# A nanobody against a mycobacterial alkylmercury lyase

The target was an alkylmercury lyase from Mycobacteriaceae, a member of an enzyme family that cleaves carbon–mercury bonds.

Target sequence: MRVEILSSSDCPNAAAAHELLVDCLAVLGIDTAIVERVGPFPSPSVLIDGTDVMCPDQPPTGDFCRLDLPTRELIFAALRRAVAAES

Starting nanobody: QVKLEESGGGSVQAGGSLRLSCAASGHIPKGAYMGWFRQVPGKEREGVARINTVFGIPWYADSVRDRFTISQDNAKNTVYLQMNSLKLEDTAIYYCTLRYVDYTSGRRTIDVWGQGTQVTVSS

Predicted starting complex, target first:
């Protein structure tokens, strides 16, 4: 699986999202590097296999700061689907 | 440290069944992959089956898919491998494994291995 975090340097929530993503991977025992990309993105965006966990039906477009972080539950659900796809 | 204790190996005729067990003890990580590799003498170890202990999602090698079933009992920190319709080619040493990730000083994958149990299939 491919795990990514997209961020912008002007947005304050990237570190919190990164910490949450690390915690989720550790609790699940998933051995995957986090690919960090900085640029003109909705920030922060957590992508699992190229899909935004908060907006799975839409590509991550725009350059703005998100008010909400992805929840642990959304990250777990996306990771569960990714593990199932590899089975 | 995590320790793995394997049981259930032995000899069986082709077409028969065996059930392997692997109990984890000690400082068990919150989430891991647990499963089995097997090794035929003179060949490299190959993955047989594994399960994500949090999601309960199994993976199987193509050679054993539909014949082997991995399951877990999280209350006992134990995984089971039900091996049905055994073939001569399933003869090997079966090693229980536990893999987890330690993030305390970067990303470090930790592999724990059991001592192995012999499975012998005869015609």
């Amino acid at each position: 699986m491919r795990v990514e975090i997209l961020s912008s340097s002007d947005c304050p929530n990237a570190a919190a999202a990164h910490e949450l993503l690390v915690d989720c991977l550790a609790v699940l025992g998933i051995d995957t590097a986090i690919v960090e990309r900085v640029g003109p993105f909705p920030s922060p965006s957590v992508l699992i296999d190229g899909t935004d966990v908060m907006c799975p039906d839409q590509p991550p477009t725009g350059d703005f700061c998100r008010l909400d972080l992805p929840t642990r539950e959304l990250i777990f659900a996306a990771l569960r689907r990714a593990v199932a796809a590899e089975s | 440290q995590v320790k793995l204790e394997e049981s259930g190996g032995g000899s069986v005729q082709a077409g028969g069944s065996l059930r392997l067990s692997c109990a984890a003890s000690g400082h068990i990580p919150k989430g891991a992959y647990m499963g089995w590799f097997r090794q035929v003498p003179g060949k490299e170890r190959e993955g047989v089956a594994r399960i994500n202990t949090v999601f309960g999602i199994p993976w199987y090698a193509d050679s054993v898919r539909d014949r082997f079933t991995i399951s877990q009992d999280n209350a006992k920190n134990t995984v089971y491998l039900q091996m049905n319709s055994l073939k001569l080619e399933d003869t090997a040493i079966y090693y229980c494994t536990l893999r987890y990730v330690d993030y305390t000083s970067g990303r470090r994958t930790i592999d724990v291995w059991g001592q192995g149990t012999q499975v012998t299939v005869s015609s």

The site comprised a helix and the following loop, from Val22 to Ala33, together with the C-terminal helix and tail, ending at Ser87. Numbering is sequential along each chain and follows no antibody scheme. All structures and binding effects described here were computational predictions, not measurements. Substitutions were always in the nanobody, and each mutant was built on and compared with the best design so far, called the baseline.

1. V54F/R107G altered Val54 in CDR2, which touched target Leu28, and Arg107 in CDR3, which formed a salt bridge with target Asp31 and lay against Thr32 and Ala33. The prediction flagged a large affinity loss. No reliable complex emerged. Glycine may have loosened CDR3, or the new ring may have suited its neighbours poorly.

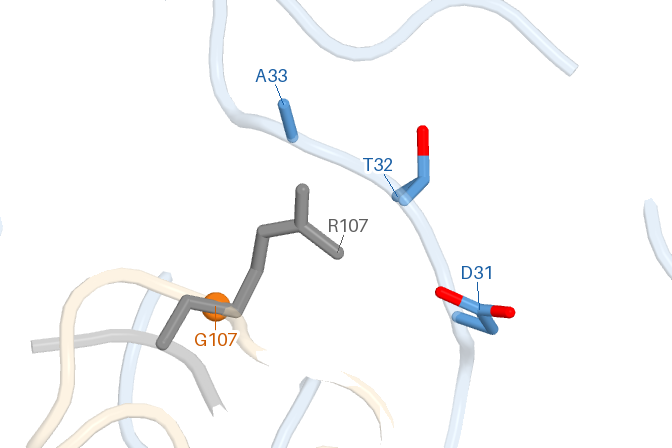
R107G beside target Asp31, Thr32 and Ala33, with the old side chain gray, the new one orange and target residues blue. The close-ups each come from a single predicted structure, whose polar contacts are dashed; the discussion ignores those that don't recur across predictions.

2. N52R/F55V replaced Asn52, hydrogen-bonded to the backbone of target Leu28, and Phe55, whose ring rested against target Leu28, Leu79, Arg80 and Val83. Severe impairment of binding was predicted. The mutant could not be placed with confidence. Arginine was plausibly too long for a close backbone contact, and valine too small for the hydrophobic patch.

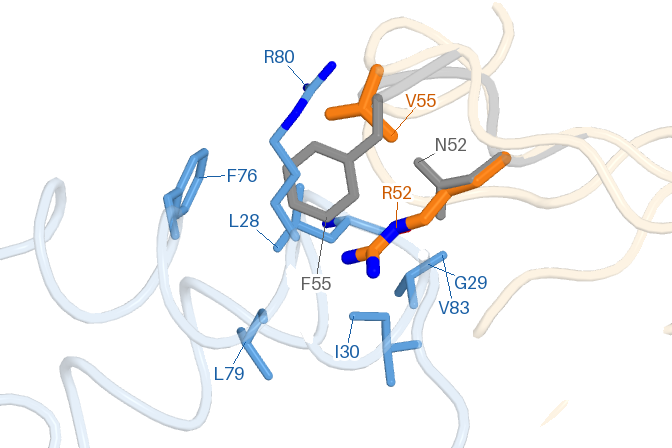
N52R/F55V laid onto the baseline pose, near target Leu28, Leu79, Arg80 and Val83.

3. N52Y/T109E changed Asn52 again, along with Thr109 in CDR3, which hydrogen-bonded to target Asp31. The pair was a large loss for predicted binding. Its binding mode was unresolved. Tyrosine may have crowded the target backbone, while glutamate would have brought a like charge toward Asp31.

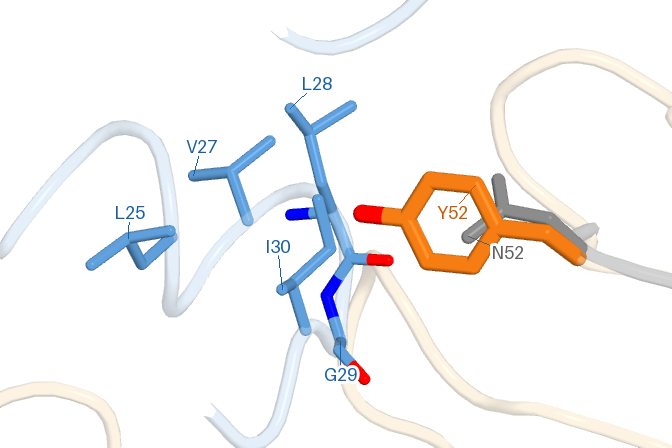
N52Y laid onto the baseline pose, near target Val27, Leu28 and Gly29.

4. N52H/V54F substituted two CDR2 residues that met target Leu28, at its backbone and by nonpolar contact respectively. The modelled interaction was far stronger than the baseline's, and both substitutions were carried forward. His52 kept the hydrogen bond and also leaned on Leu28, while Phe54 reached both Leu28 and target Phe76. Binder Val101 replaced Tyr33 against target Gly29. The rings probably covered more hydrophobic surface without sacrificing the polar anchor, though neither could be credited alone.

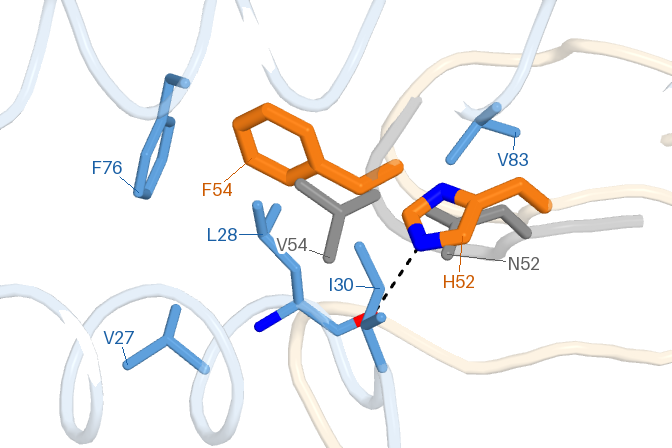
N52H/V54F with target Val27, Leu28, Phe76 and Val83.

5. Y33G/W59Y changed Tyr33 in CDR1, which now only grazed target Gly29, Ile30, Val83 and Glu86, and Trp59, which lay on target Ser87. A steep fall in affinity was predicted. No dependable pose was found. Despite its light contacts, Tyr33 may have braced the binding loops, and the smaller ring at 59 may have covered less of the target's tail.

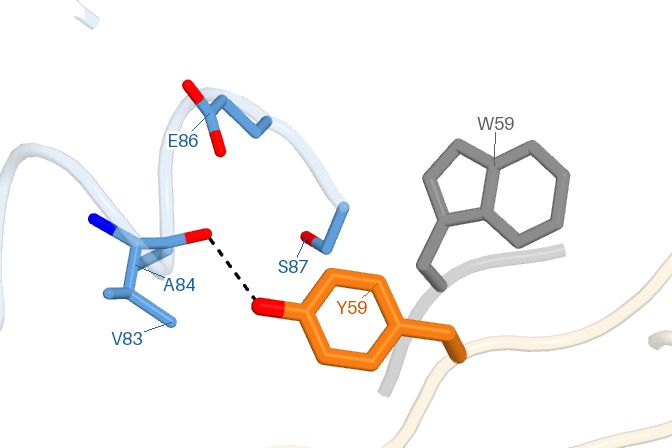
W59Y near target Val83, Ala84, Glu86 and Ser87.

6. K30T/Y33P replaced Tyr33 together with Lys30, which brushed target Val27. The model pointed to much poorer binding. Thr30 and Pro33 contacted Val27 and Gly29 respectively, but the backbone hydrogen bond between binder Gly31 and Val27 disappeared, as did the contact of binder Ile57 with target Arg80. Proline may have distorted CDR1.

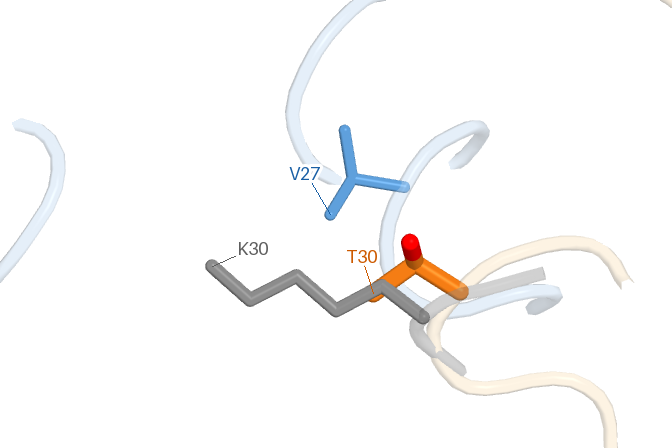
K30T beside target Val27.

7. A32R/R99D altered Ala32 and Arg99, which made only glancing contact with target Leu28 and Gly29 respectively. Predicted binding suffered greatly. Neither new residue engaged the target steadily, and the pose shifted. Binder Tyr100 gained a hydrogen bond to target Asp31, but Gly31 and His52 lost theirs to Val27 and Leu28, suggesting that the original residues had helped position the loops.

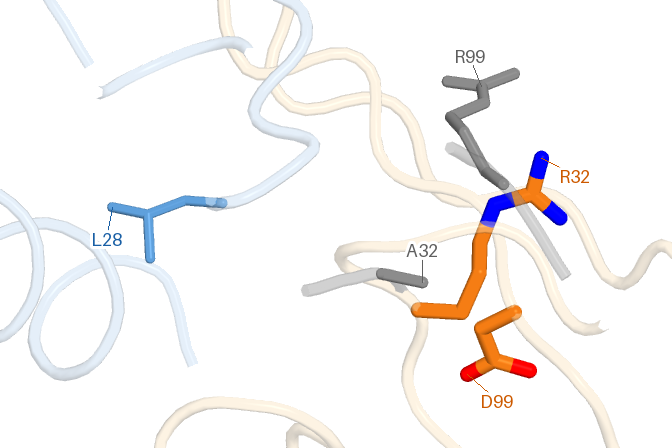
A32R/R99D with target Leu28.

8. F55N/R99I removed Phe55 from the patch around target Leu28 and Val83, and Arg99 from its marginal contact with target Gly29. The mutant was expected to bind far more weakly than the baseline. Its position on the target was uncertain. A small polar amide was probably a poor substitute for the ring, although Ile99 may also have contributed.

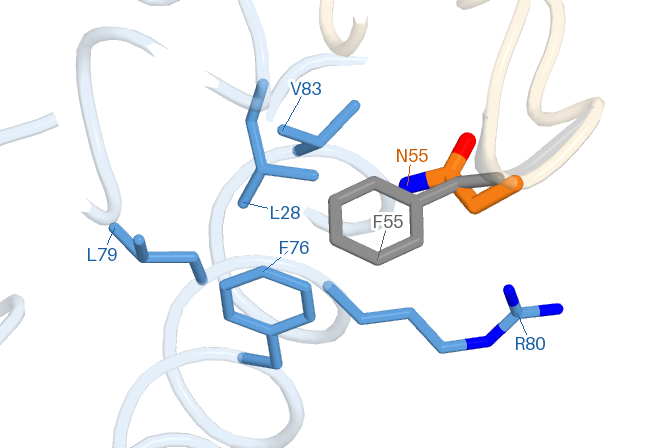
F55N laid onto the baseline pose, near target Leu28, Phe76, Leu79, Arg80 and Val83.

9. Y33I/F55E exchanged two aromatic residues, the lightly engaged Tyr33 and the closely packed Phe55. The calculation signalled a large drop in affinity. It yielded no convincing complex. Although target Arg80 was nearby, glutamate would have put a charge on a mostly nonpolar surface, and isoleucine may not have supported the loops as tyrosine did.

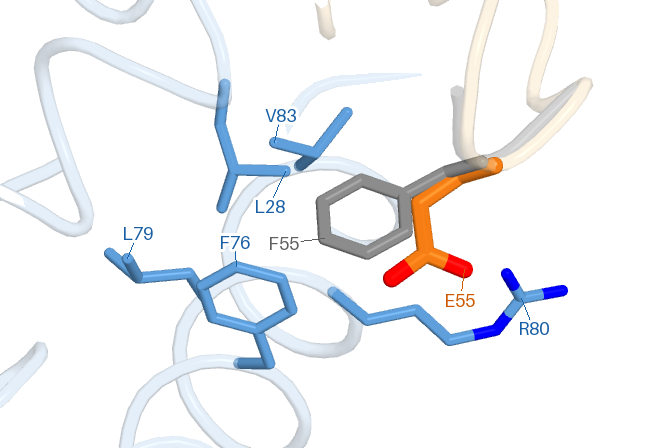
F55E laid onto the baseline pose, near target Leu28, Leu79, Arg80 and Val83.

10. R99K/T109P changed Arg99, at the fringe of target Gly29, and Thr109, the hydrogen-bond partner of target Asp31. Improved binding was predicted, and this mutant became the baseline. Lys99 kept the positive charge and the faint contact, while Pro109 rested against Asp31 without a hydrogen bond. The contacts did not explain the gain, though proline may have stiffened CDR3 in a useful shape.

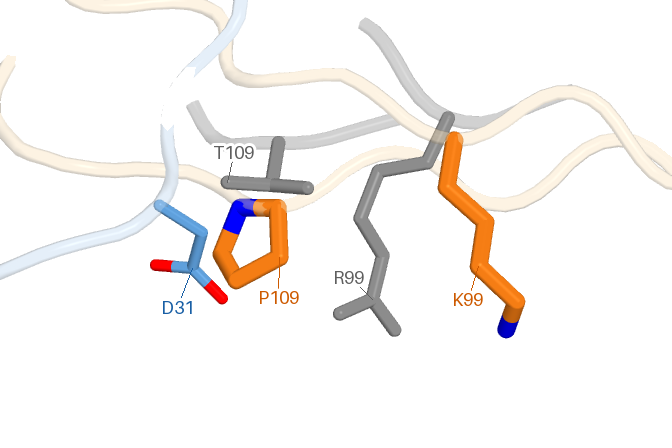
R99K/T109P with target Asp31.

11. Y33G/I57V removed the Tyr33 ring, still only skimming the target, and shortened Ile57, which lay along target Arg80, Val83 and Ala84. The pair was a large loss for computed binding. Val57 kept the same partners, but Gly33 had no steady contact, and the backbone hydrogen bond between binder Phe55 and Arg80 was lost. Reduced bulk may have let CDR2 sit less snugly.

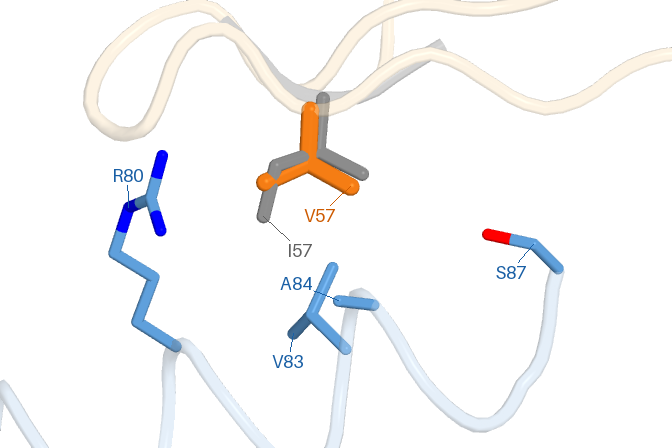
I57V with target Arg80, Val83, Ala84 and Ser87.

12. Y103I/R107N replaced two CDR3 residues. Tyr103 touched target Val22, Leu25 and Ala26 and hydrogen-bonded to the Ile30 backbone, while Arg107 held the salt bridge to Asp31. The predicted interaction was stronger than the baseline's, and both substitutions were retained. Ile103 and Asn107 each settled against Ala26. The old polar bonds were gone, as was a backbone bond between binder Gly31 and target Gly29. The contacts offered no clear reason for the gain, but the salt bridge appeared dispensable in this setting.

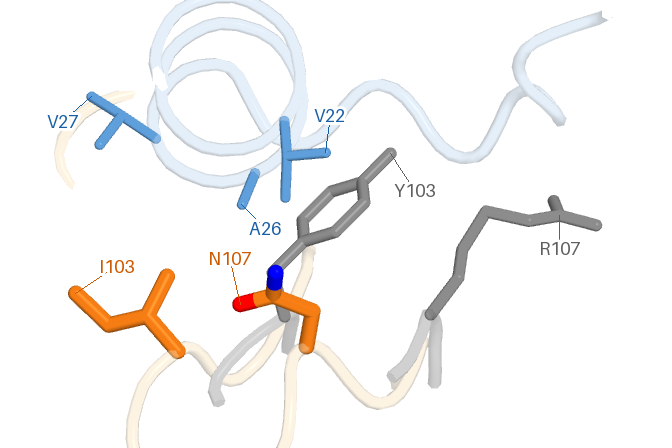
Y103I/R107N, with the old binder laid onto the new pose, near target Val22, Ala26 and Val27.

13. G31W/I57Y put large rings in place of Gly31, whose backbone bonded to that of target Val27, and Ile57, on the target's C-terminal helix. The prediction warned of much lower affinity. No trustworthy pose was obtained. Either ring could have been too bulky for such a close approach.

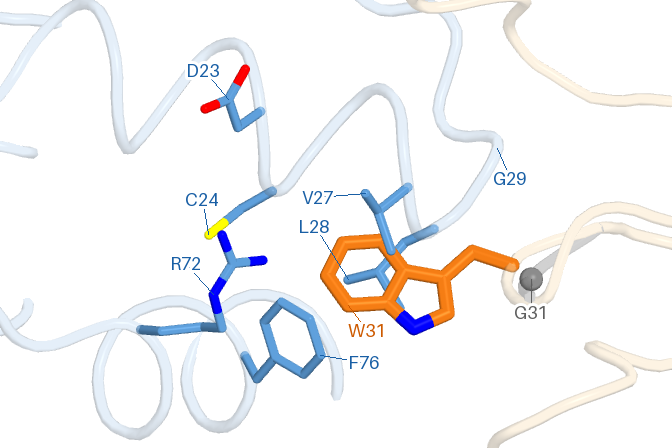
G31W laid onto the baseline pose, near target Cys24, Val27, Leu28 and Phe76.

14. F55S/I57V shrank Phe55 and Ile57, which shared target Arg80 and Val83. Binding was predicted to be badly impaired. The model settled on no clear arrangement, probably because too little hydrophobic surface remained against the helix.

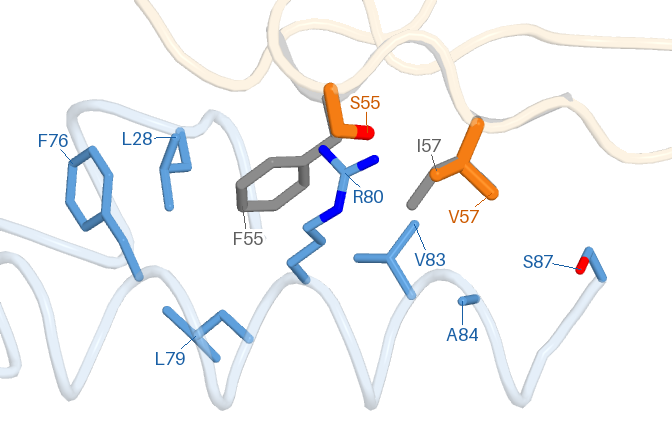
F55S/I57V laid onto the baseline pose, near target Leu28, Arg80, Val83 and Ala84.

15. G31S/I57V made small changes at Gly31, bonded to target Val27, and Ile57, against target Arg80, Val83 and Ala84. The result was a loss for predicted binding. Ser31 hydrogen-bonded to the Val27 backbone and touched Leu28, Val57 kept its partners, and binder Arg50 gained a salt bridge to target Glu86. However, binder Lys30 left Val27, suggesting that even serine nudged CDR1 aside.

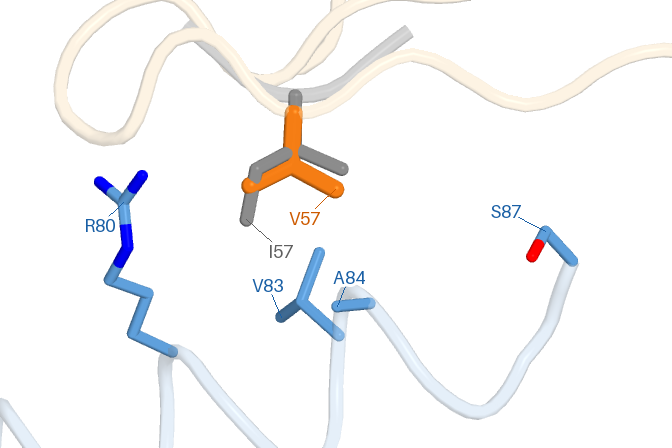
I57V beside target Arg80, Val83, Ala84 and Ser87.

16. G31S/A32S placed serines at Gly31 and at Ala32, which lightly touched target Leu28. The computed interaction was weaker than the baseline's. Ser31 behaved as before, and Ser32 found no steady partner. Binder Lys30 again left Val27, and His52 no longer leaned on Leu28. The recurrence implicated Ser31, although it was never tested alone.

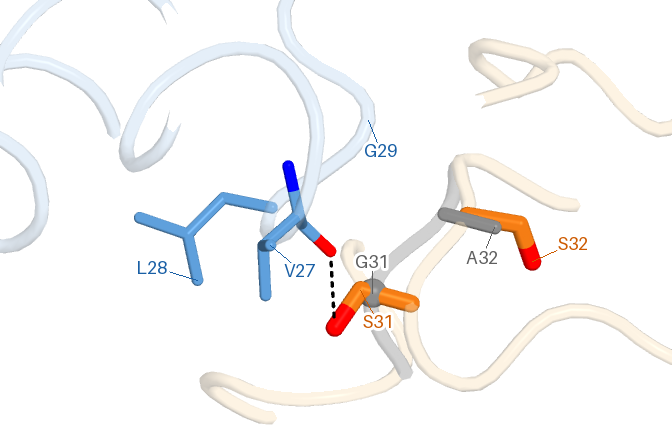
G31S/A32S with target Val27, Leu28 and Gly29.

17. I57Y/P58G changed Ile57, on the target helix, and Pro58, at the edge of target Ser87. A large affinity loss was flagged in the prediction. The complex was poorly defined. Tyrosine may have overfilled the space, and glycine may have relaxed CDR2.

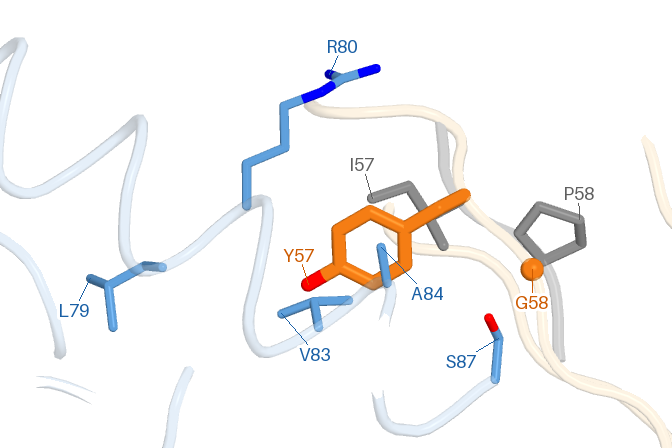
I57Y/P58G laid onto the baseline pose, near target Arg80, Val83, Ala84 and Ser87.

18. F55Y/I57L made conservative changes to both residues covering target Arg80 and Val83. The predicted impairment was severe. No credible pose remained. An added hydroxyl or a shifted branch point may have been enough to spoil a tight fit.

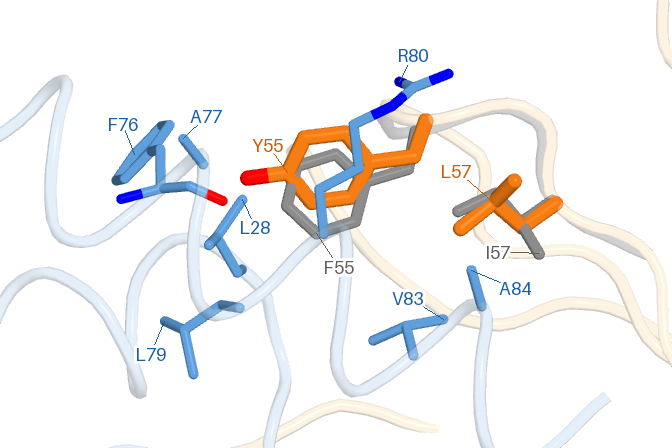
F55Y/I57L laid onto the baseline pose, near target Leu28, Phe76, Leu79, Arg80 and Val83.

19. G31H/H52L replaced Gly31 and His52, which hydrogen-bonded to the backbones of target Val27 and Leu28 respectively. Predicted binding fell sharply. The nanobody could not be reliably positioned. Histidine probably crowded position 31, and the leucine side chain could not supply the hydrogen bond at 52.

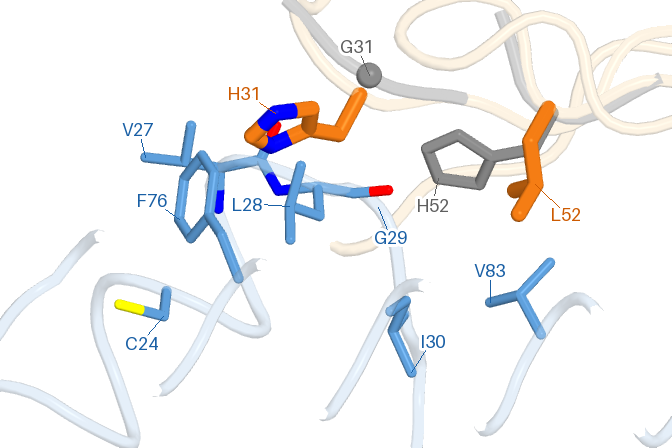
G31H/H52L laid onto the baseline pose, near target Val27, Leu28, Gly29 and Phe76.

The best design overall was mutant 12, carrying N52H/V54F/R99K/Y103I/R107N/T109P. It had a confidently modelled interface and was predicted to bind far better than the starting nanobody.

Final nanobody: QVKLEESGGGSVQAGGSLRLSCAASGHIPKGAYMGWFRQVPGKEREGVARIHTFFGIPWYADSVRDRFTISQDNAKNTVYLQMNSLKLEDTAIYYCTLKYVDITSGNRPIDVWGQGTQVTVSS

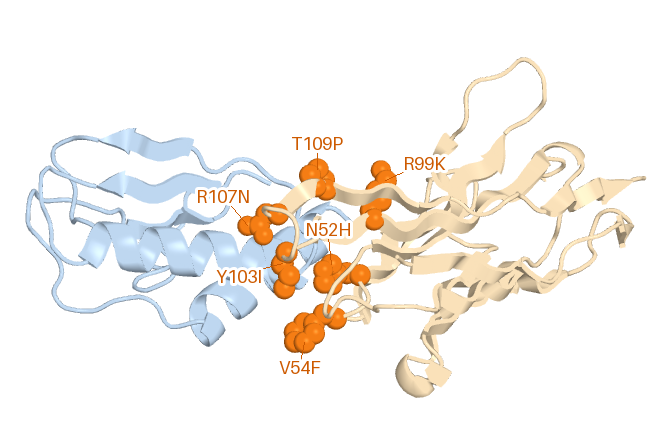
The final complex, with the target pale blue, the nanobody pale orange and the side chains that differ from the start as orange spheres.

Because substitutions came in pairs, preferences at single positions remained inferences. The predictions favored a hydrophobic CDR2, with Phe54 on target Leu28 and Phe76, Phe55 across Leu28, Leu79, Arg80 and Val83, Ile57 on Arg80, Val83 and Ala84, and Trp59 on Ser87. They also favored hydrogen bonds to the target backbone, from Gly31 to Val27 and from a compact polar ring, His52, to Leu28. In CDR3 they preferred modest, uncharged contacts, with Val101, Ile103 and Asn107 around target Ala26 and Pro109 against Asp31, and required no salt bridge there. They disfavored mutants that added a side chain at 31, put arginine, tyrosine or leucine at 52, removed the positive charge at 99, or replaced Ala32, Tyr33, Phe55 or Ile57, even conservatively.